The target is a putative pre-16S rRNA nuclease from bacteria.

Target sequence: MRFLAIDVGEKRIGLAITDPTNTIALEHSVVSPDQFKEKLQELFETEGVGAIVVGRPRNLNGDLGPQSKKIEDFIKKEVVGINIEIIWEDESLTSKMAEDELKRKGYSGKEIKEKVDVVAARIILESYLRRI

Starting minibinder sequence: QLEEFARLIAELRDEFQRRGGDPGLERYFREFQRFLEEYRDIVERRYVSKDPEDDEAFERRLDRLYRRFLRFRRRYRRFLRRRAQ

All structures and outcomes here reflect how a computational model sees the interface, and none comes from an experiment.

## Candidate 1: A10R

A10R ranks better than the starting design. In the binder's first helix, A10 only grazes T23 in a target loop, whereas the longer arginine lies against it and forms a hydrogen bond, which probably explains the gain. Binder I9 also comes into contact with T23, while binder K50 loses its salt bridge to target E47. The change is kept.

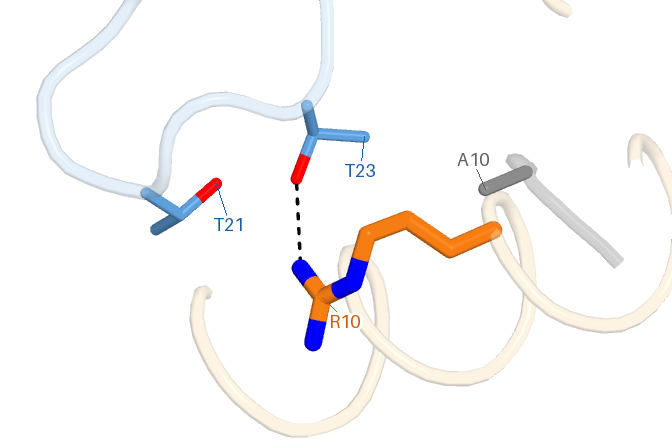
A10R near target T21 and T23, with the old side chain in gray, the new one in orange and target residues in blue. Only one of the repeated predictions is pictured each time, with dashes for its possible hydrogen bonds; the description keeps to bonds found in a majority of the models.

## Candidate 2: A6N/R10S

A6N/R10S ranks far worse than the best design so far, and the binder can no longer be placed reliably on the target. Asparagine may crowd target T21 and T23, where A6 sat, and serine may be too short to replace the hydrogen bond of R10. Their separate effects are unknown, and both are dropped.

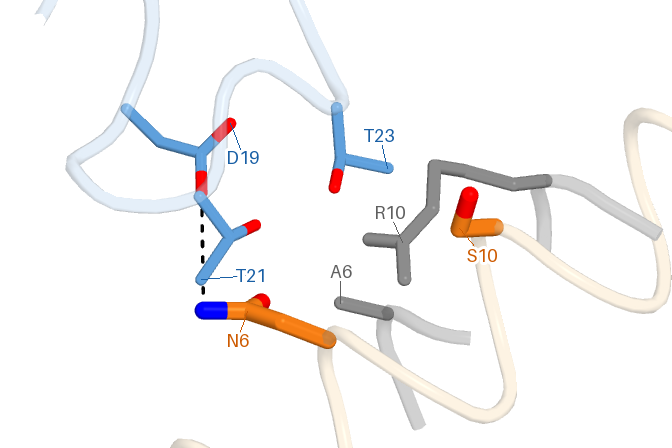
A6N/R10S with target D19, T21 and T23.

## Candidate 3: E53W

E53W is predicted to stabilize the complex and is carried forward. Neither glutamate nor tryptophan at this binder loop position touches the target consistently, so the contacts do not explain the gain.

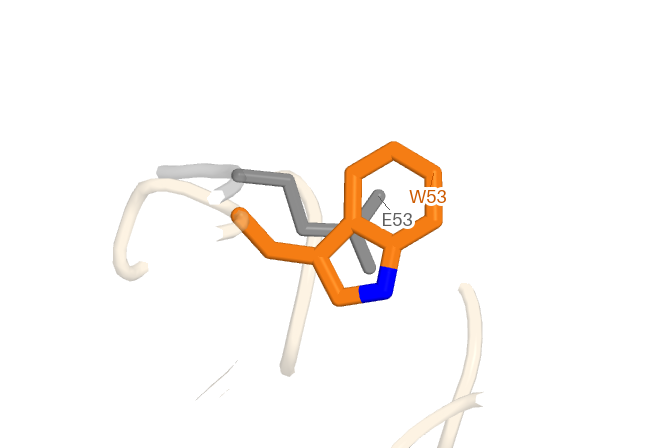
E53W, with no target residue close enough to draw.

## Candidate 4: E44Q/V48D

E44Q/V48D, in the binder's second helix, is predicted to diminish binding sharply. Q44 preserves the glutamate's contacts with target L26 and E27 while removing a like-charge pairing with E27. D48, however, loses the valine's hold on target L26 and H28. A charge beside this partly nonpolar strand surface is the likelier cause, though the pair alone cannot establish that.

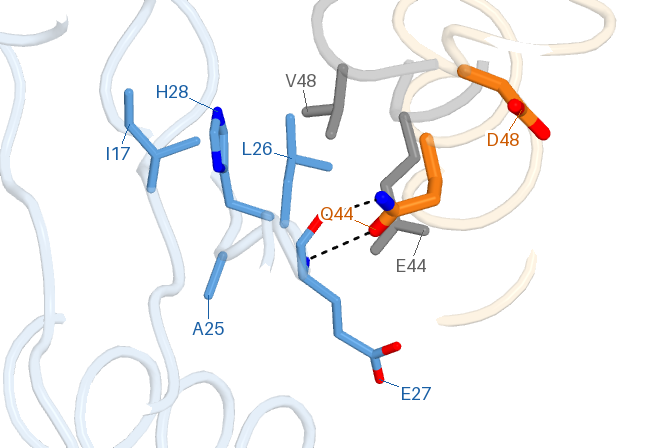
E44Q/V48D with target I17 and A25 through H28.

## Candidate 5: L2Y

L2Y ranks better and joins A10R and E53W in the best design so far. Near the start of the first helix, tyrosine retains the leucine's contact with target T21 and adds a hydrogen bond to target D19. Its hydroxyl, a good partner for a carboxylate, plausibly supplies the benefit, although binder L36 loses contact with target I24.

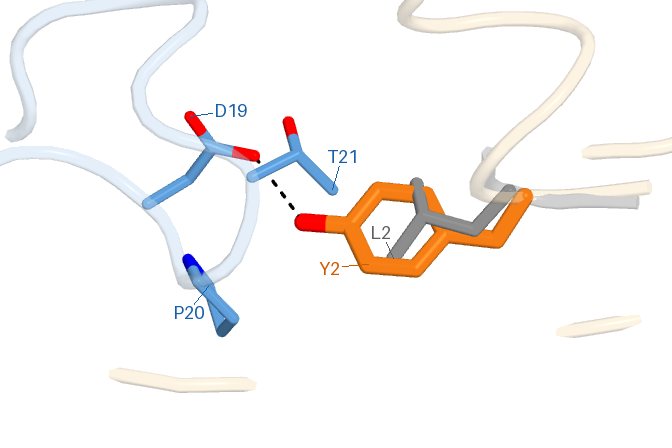
L2Y with target D19, P20 and T21.

## Candidate 6: Y39H

Y39H is predicted to destabilize the complex substantially. Both side chains reach target I24 from the second helix, but the more polar histidine may be a poorer partner for isoleucine. The first helix also suffers: binder R10 loses its hydrogen bond to target T23, and binder A6 and I9 lose contact with target T21 and T23, respectively.

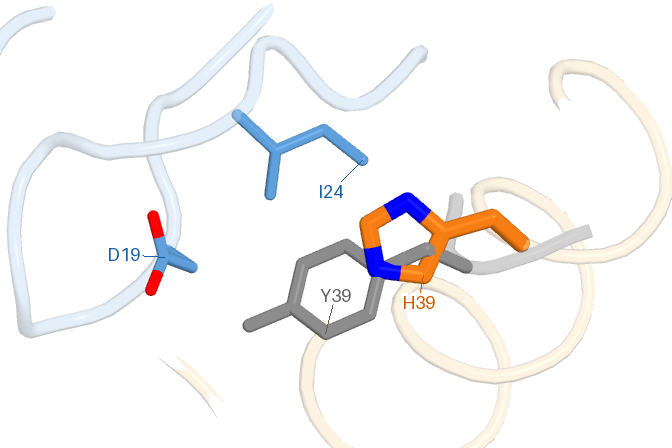
Y39H with target D19 and I24.

## Candidate 7: A6S/V43L

A6S/V43L is predicted to boost binding, and both changes are retained. Serine stays against target T21 and T23, as alanine did, and adds a hydrogen bond to T21. In the second helix, the longer leucine extends the valine's coverage of target I24 and L26 to D19. Binder Y2 also gains contact with target P20. Either change, or both, could account for the improvement.

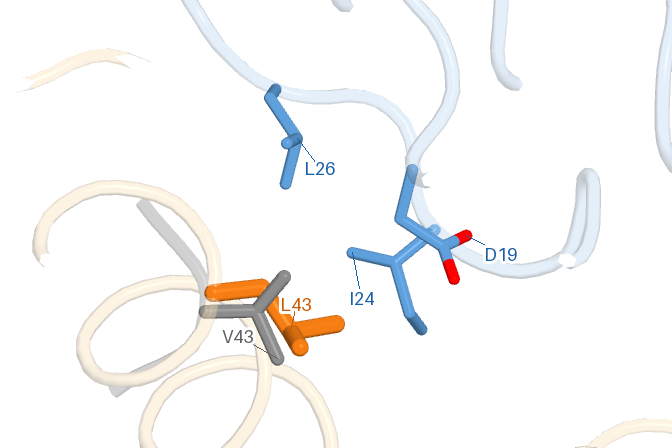
V43L with target D19, I24 and L26.

## Candidate 8: L36A

L36A ranks far worse than the best design so far. L36, in the second helix, only brushes target I24, and alanine makes no consistent target contact. Binder S6 also loses its hydrogen bond to target T21, and binder Y2 leaves target P20. These distant losses suggest that the leucine helps position the binder's helices.

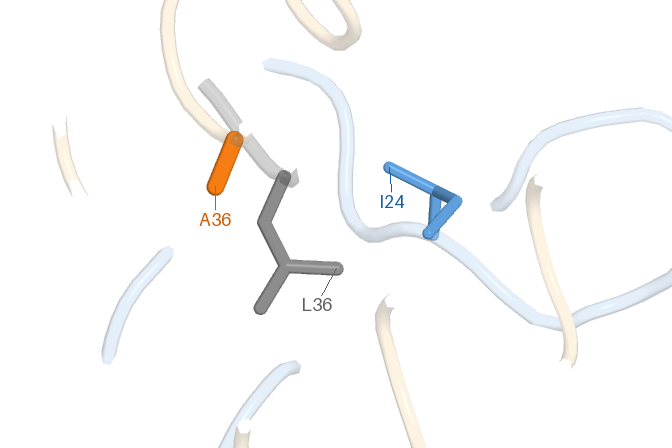
L36A with target I24.

## Candidate 9: E44Q

E44Q on its own leaves the ranking essentially unchanged and is not adopted. Glutamine keeps the contact with target L26 and the hydrogen bond to the target E27 backbone, and relieving the like-charge pairing brings no evident benefit. This points to V48D as the source of the loss in candidate 4.

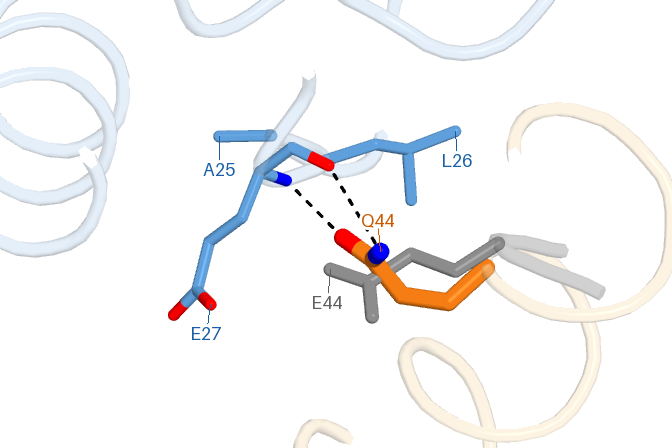
E44Q with target A25, L26 and E27.

## Candidate 10: Y39M

Y39M has little effect on predicted binding, so tyrosine stays. Methionine maintains the contact with target I24, although binder Y2 slips off target P20. Considered alongside Y39H, this suggests that the position needs hydrophobic bulk, which need not be aromatic.

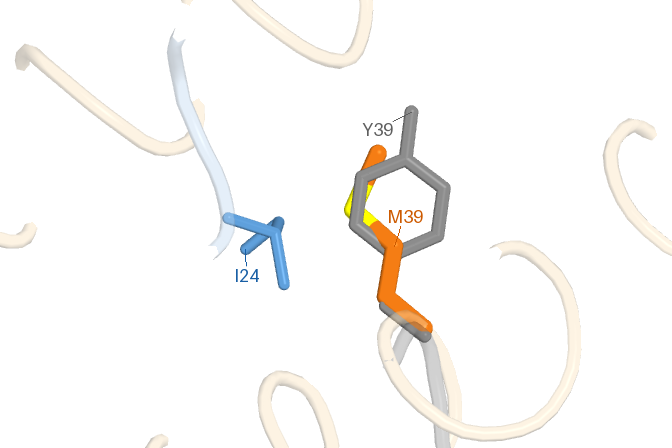
Y39M with target I24.

## Candidate 11: I9V

I9V ranks about level with the best design so far, which stands. The shorter valine still reaches target T23 from the first helix, so the extra carbon of isoleucine appears dispensable.

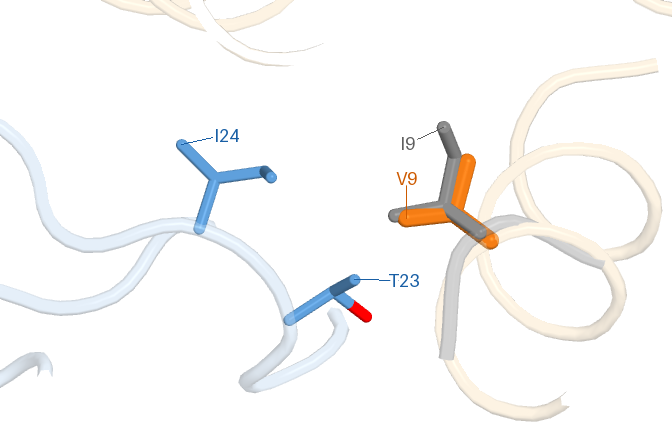
I9V with target T23 and I24.

## Candidate 12: G24A

With G24A, the predicted stability of the complex hardly moves, and the change is left out. Alanine generally suits a helix better than glycine, but neither residue engages the target from this position in the binder's second helix.

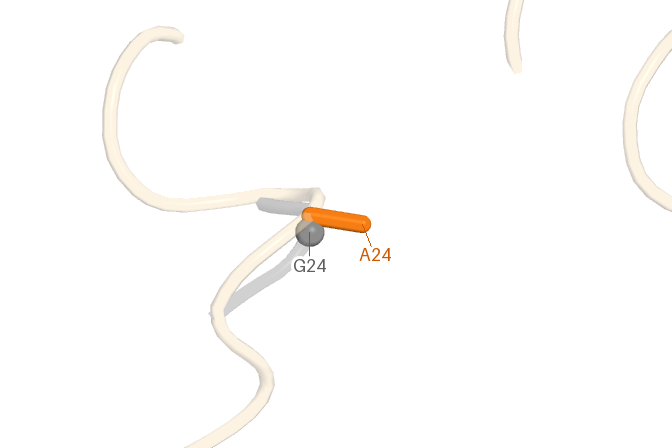
G24A, with no target residue near enough to show.

## Candidate 13: D14R

D14R makes no appreciable difference to the ranking and is set aside. It reverses a charge on the first helix, but neither side chain has a stable partner on the target.

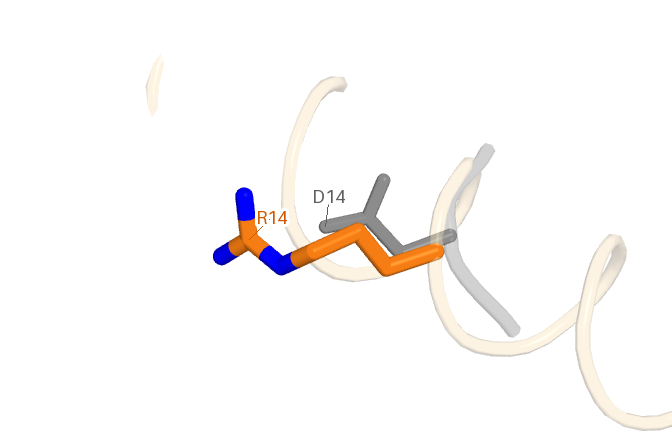
D14R, with no target residue within drawing range.

## Candidate 14: L36W

L36W is predicted to diminish binding. Tryptophan makes fuller contact with target I24 than leucine does, but binder I9 leaves target T23 and binder R13 loses its hydrogen bond to the T23 backbone. The large ring may displace the first helix. Since alanine also ranks below leucine, an intermediate size seems to fit best.

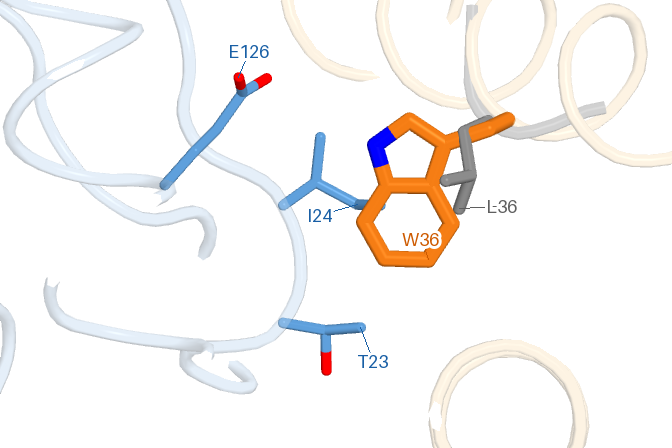
L36W with target T23, I24 and E126.

## Candidate 15: F29Y

For F29Y the ranking is much the same, and phenylalanine remains. This second-helix position has no lasting target contact with or without the added hydroxyl. Binder E44 gains contact with target E27, to no apparent advantage.

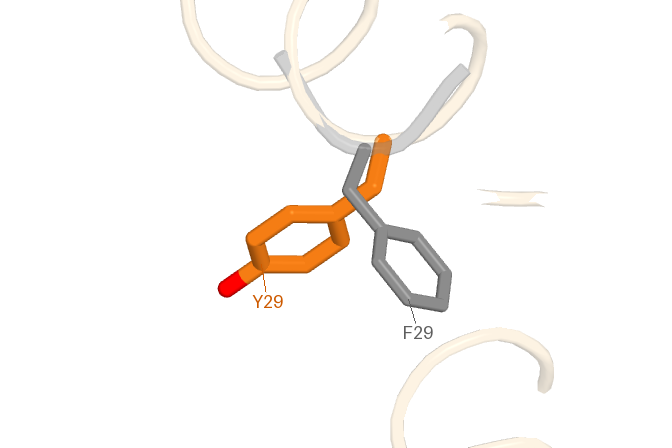
F29Y, with no target residue close enough to appear.

## Candidate 16: I9V/E44Q

I9V/E44Q leaves predicted binding roughly where it was, as each change does separately, and is not carried forward. V9 still meets target T23, and Q44 keeps its hydrogen bond to the target E27 backbone. Binder Y2 loses contact with target P20 without evident cost.

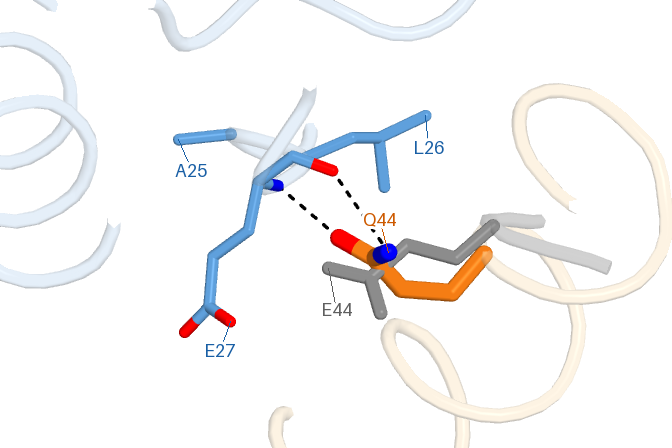
E44Q with target A25, L26 and E27.

## Candidate 17: V48Q

V48Q is predicted to destabilize the complex markedly. Glutamine keeps the valine's contacts with target L26 and H28 and even adds a hydrogen bond to H28, while binder L43 loses contact with target I24. As with aspartate, a polar group here may cost more to strip of water than its interactions repay.

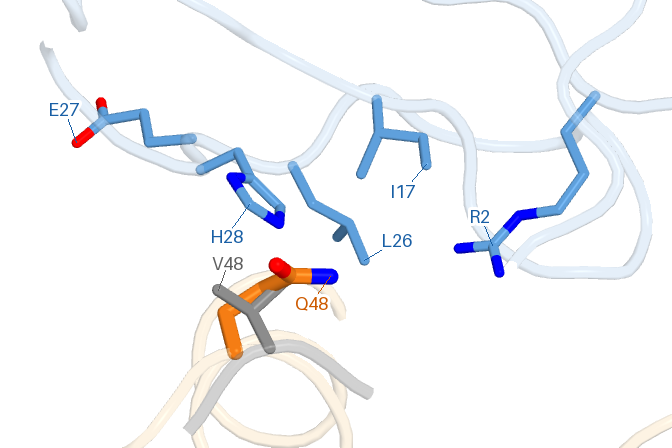
V48Q with target R2, I17, L26, E27 and H28.

## Candidate 18: L43P

L43P ranks far worse, and no dependable bound arrangement emerges. Leucine here spans target D19, I24 and L26. Proline lacks both that reach and the backbone NH needed for helical hydrogen bonding, so it probably distorts the second helix at the center of the interface.

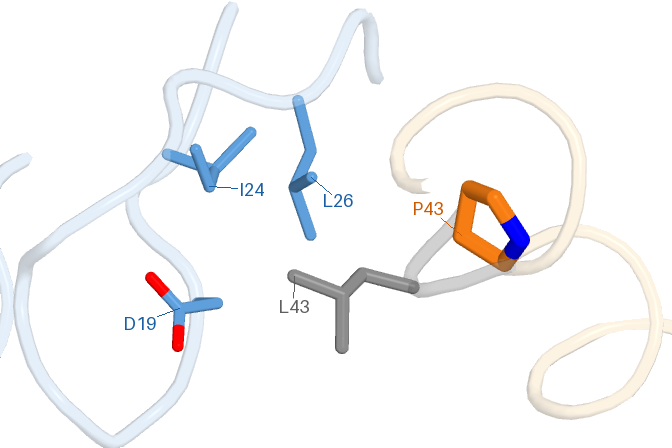
L43P laid onto the earlier design's pose, with target D19, I24 and L26.

## Final design

The best design overall is candidate 7, which carries L2Y/A6S/A10R/V43L/E53W. It ranks far better than the starting design, and its interface is predicted with confidence.

Final sequence: QYEEFSRLIRELRDEFQRRGGDPGLERYFREFQRFLEEYRDILERRYVSKDPWDDEAFERRLDRLYRRFLRFRRRYRRFLRRRAQ

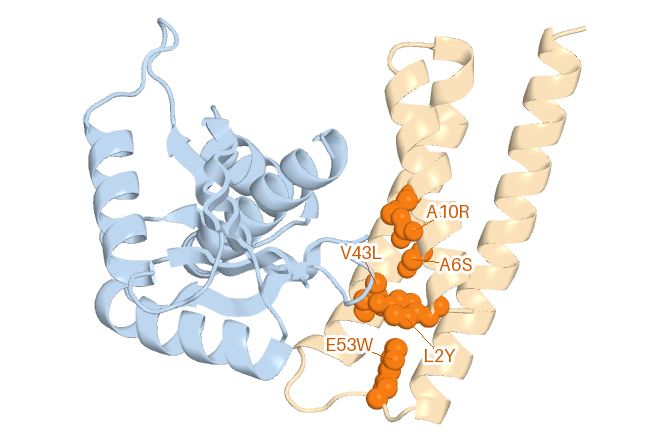
The final complex, with the target in pale blue, the binder in pale orange and side chains that differ from the start as orange spheres.

## What the target wants from a binder

The predictions favor a first helix that hydrogen bonds along the target's D19–T23 loop: tyrosine at binder position 2 for D19, arginine at 10 for T23, and R13 for the T23 backbone. Position 6 accommodates a small residue, with serine bonding to T21, although its benefit is not separated from that of V43L. Isoleucine or valine serves at 9.

On the second helix, they favor hydrophobic side chains facing target I24, L26 and H28: tyrosine or methionine at 39, leucine or valine at 43, valine at 48, and a supporting leucine at 36. Either glutamate or glutamine at 44 can bond to the target E27 backbone. Binder R40 forms a salt bridge with target E126, and binder Q17 and Y47 touch target R130 and P20, but these positions are untested. Tryptophan at 53 is favored for reasons the contacts do not reveal.

The predictions argue against polar or charged residues at 48, histidine at 39, a much smaller or larger side chain at 36, proline at 43, and the A6N/R10S pair. An added contact appears to help only when it suits the local chemistry and leaves both helices seated on the target.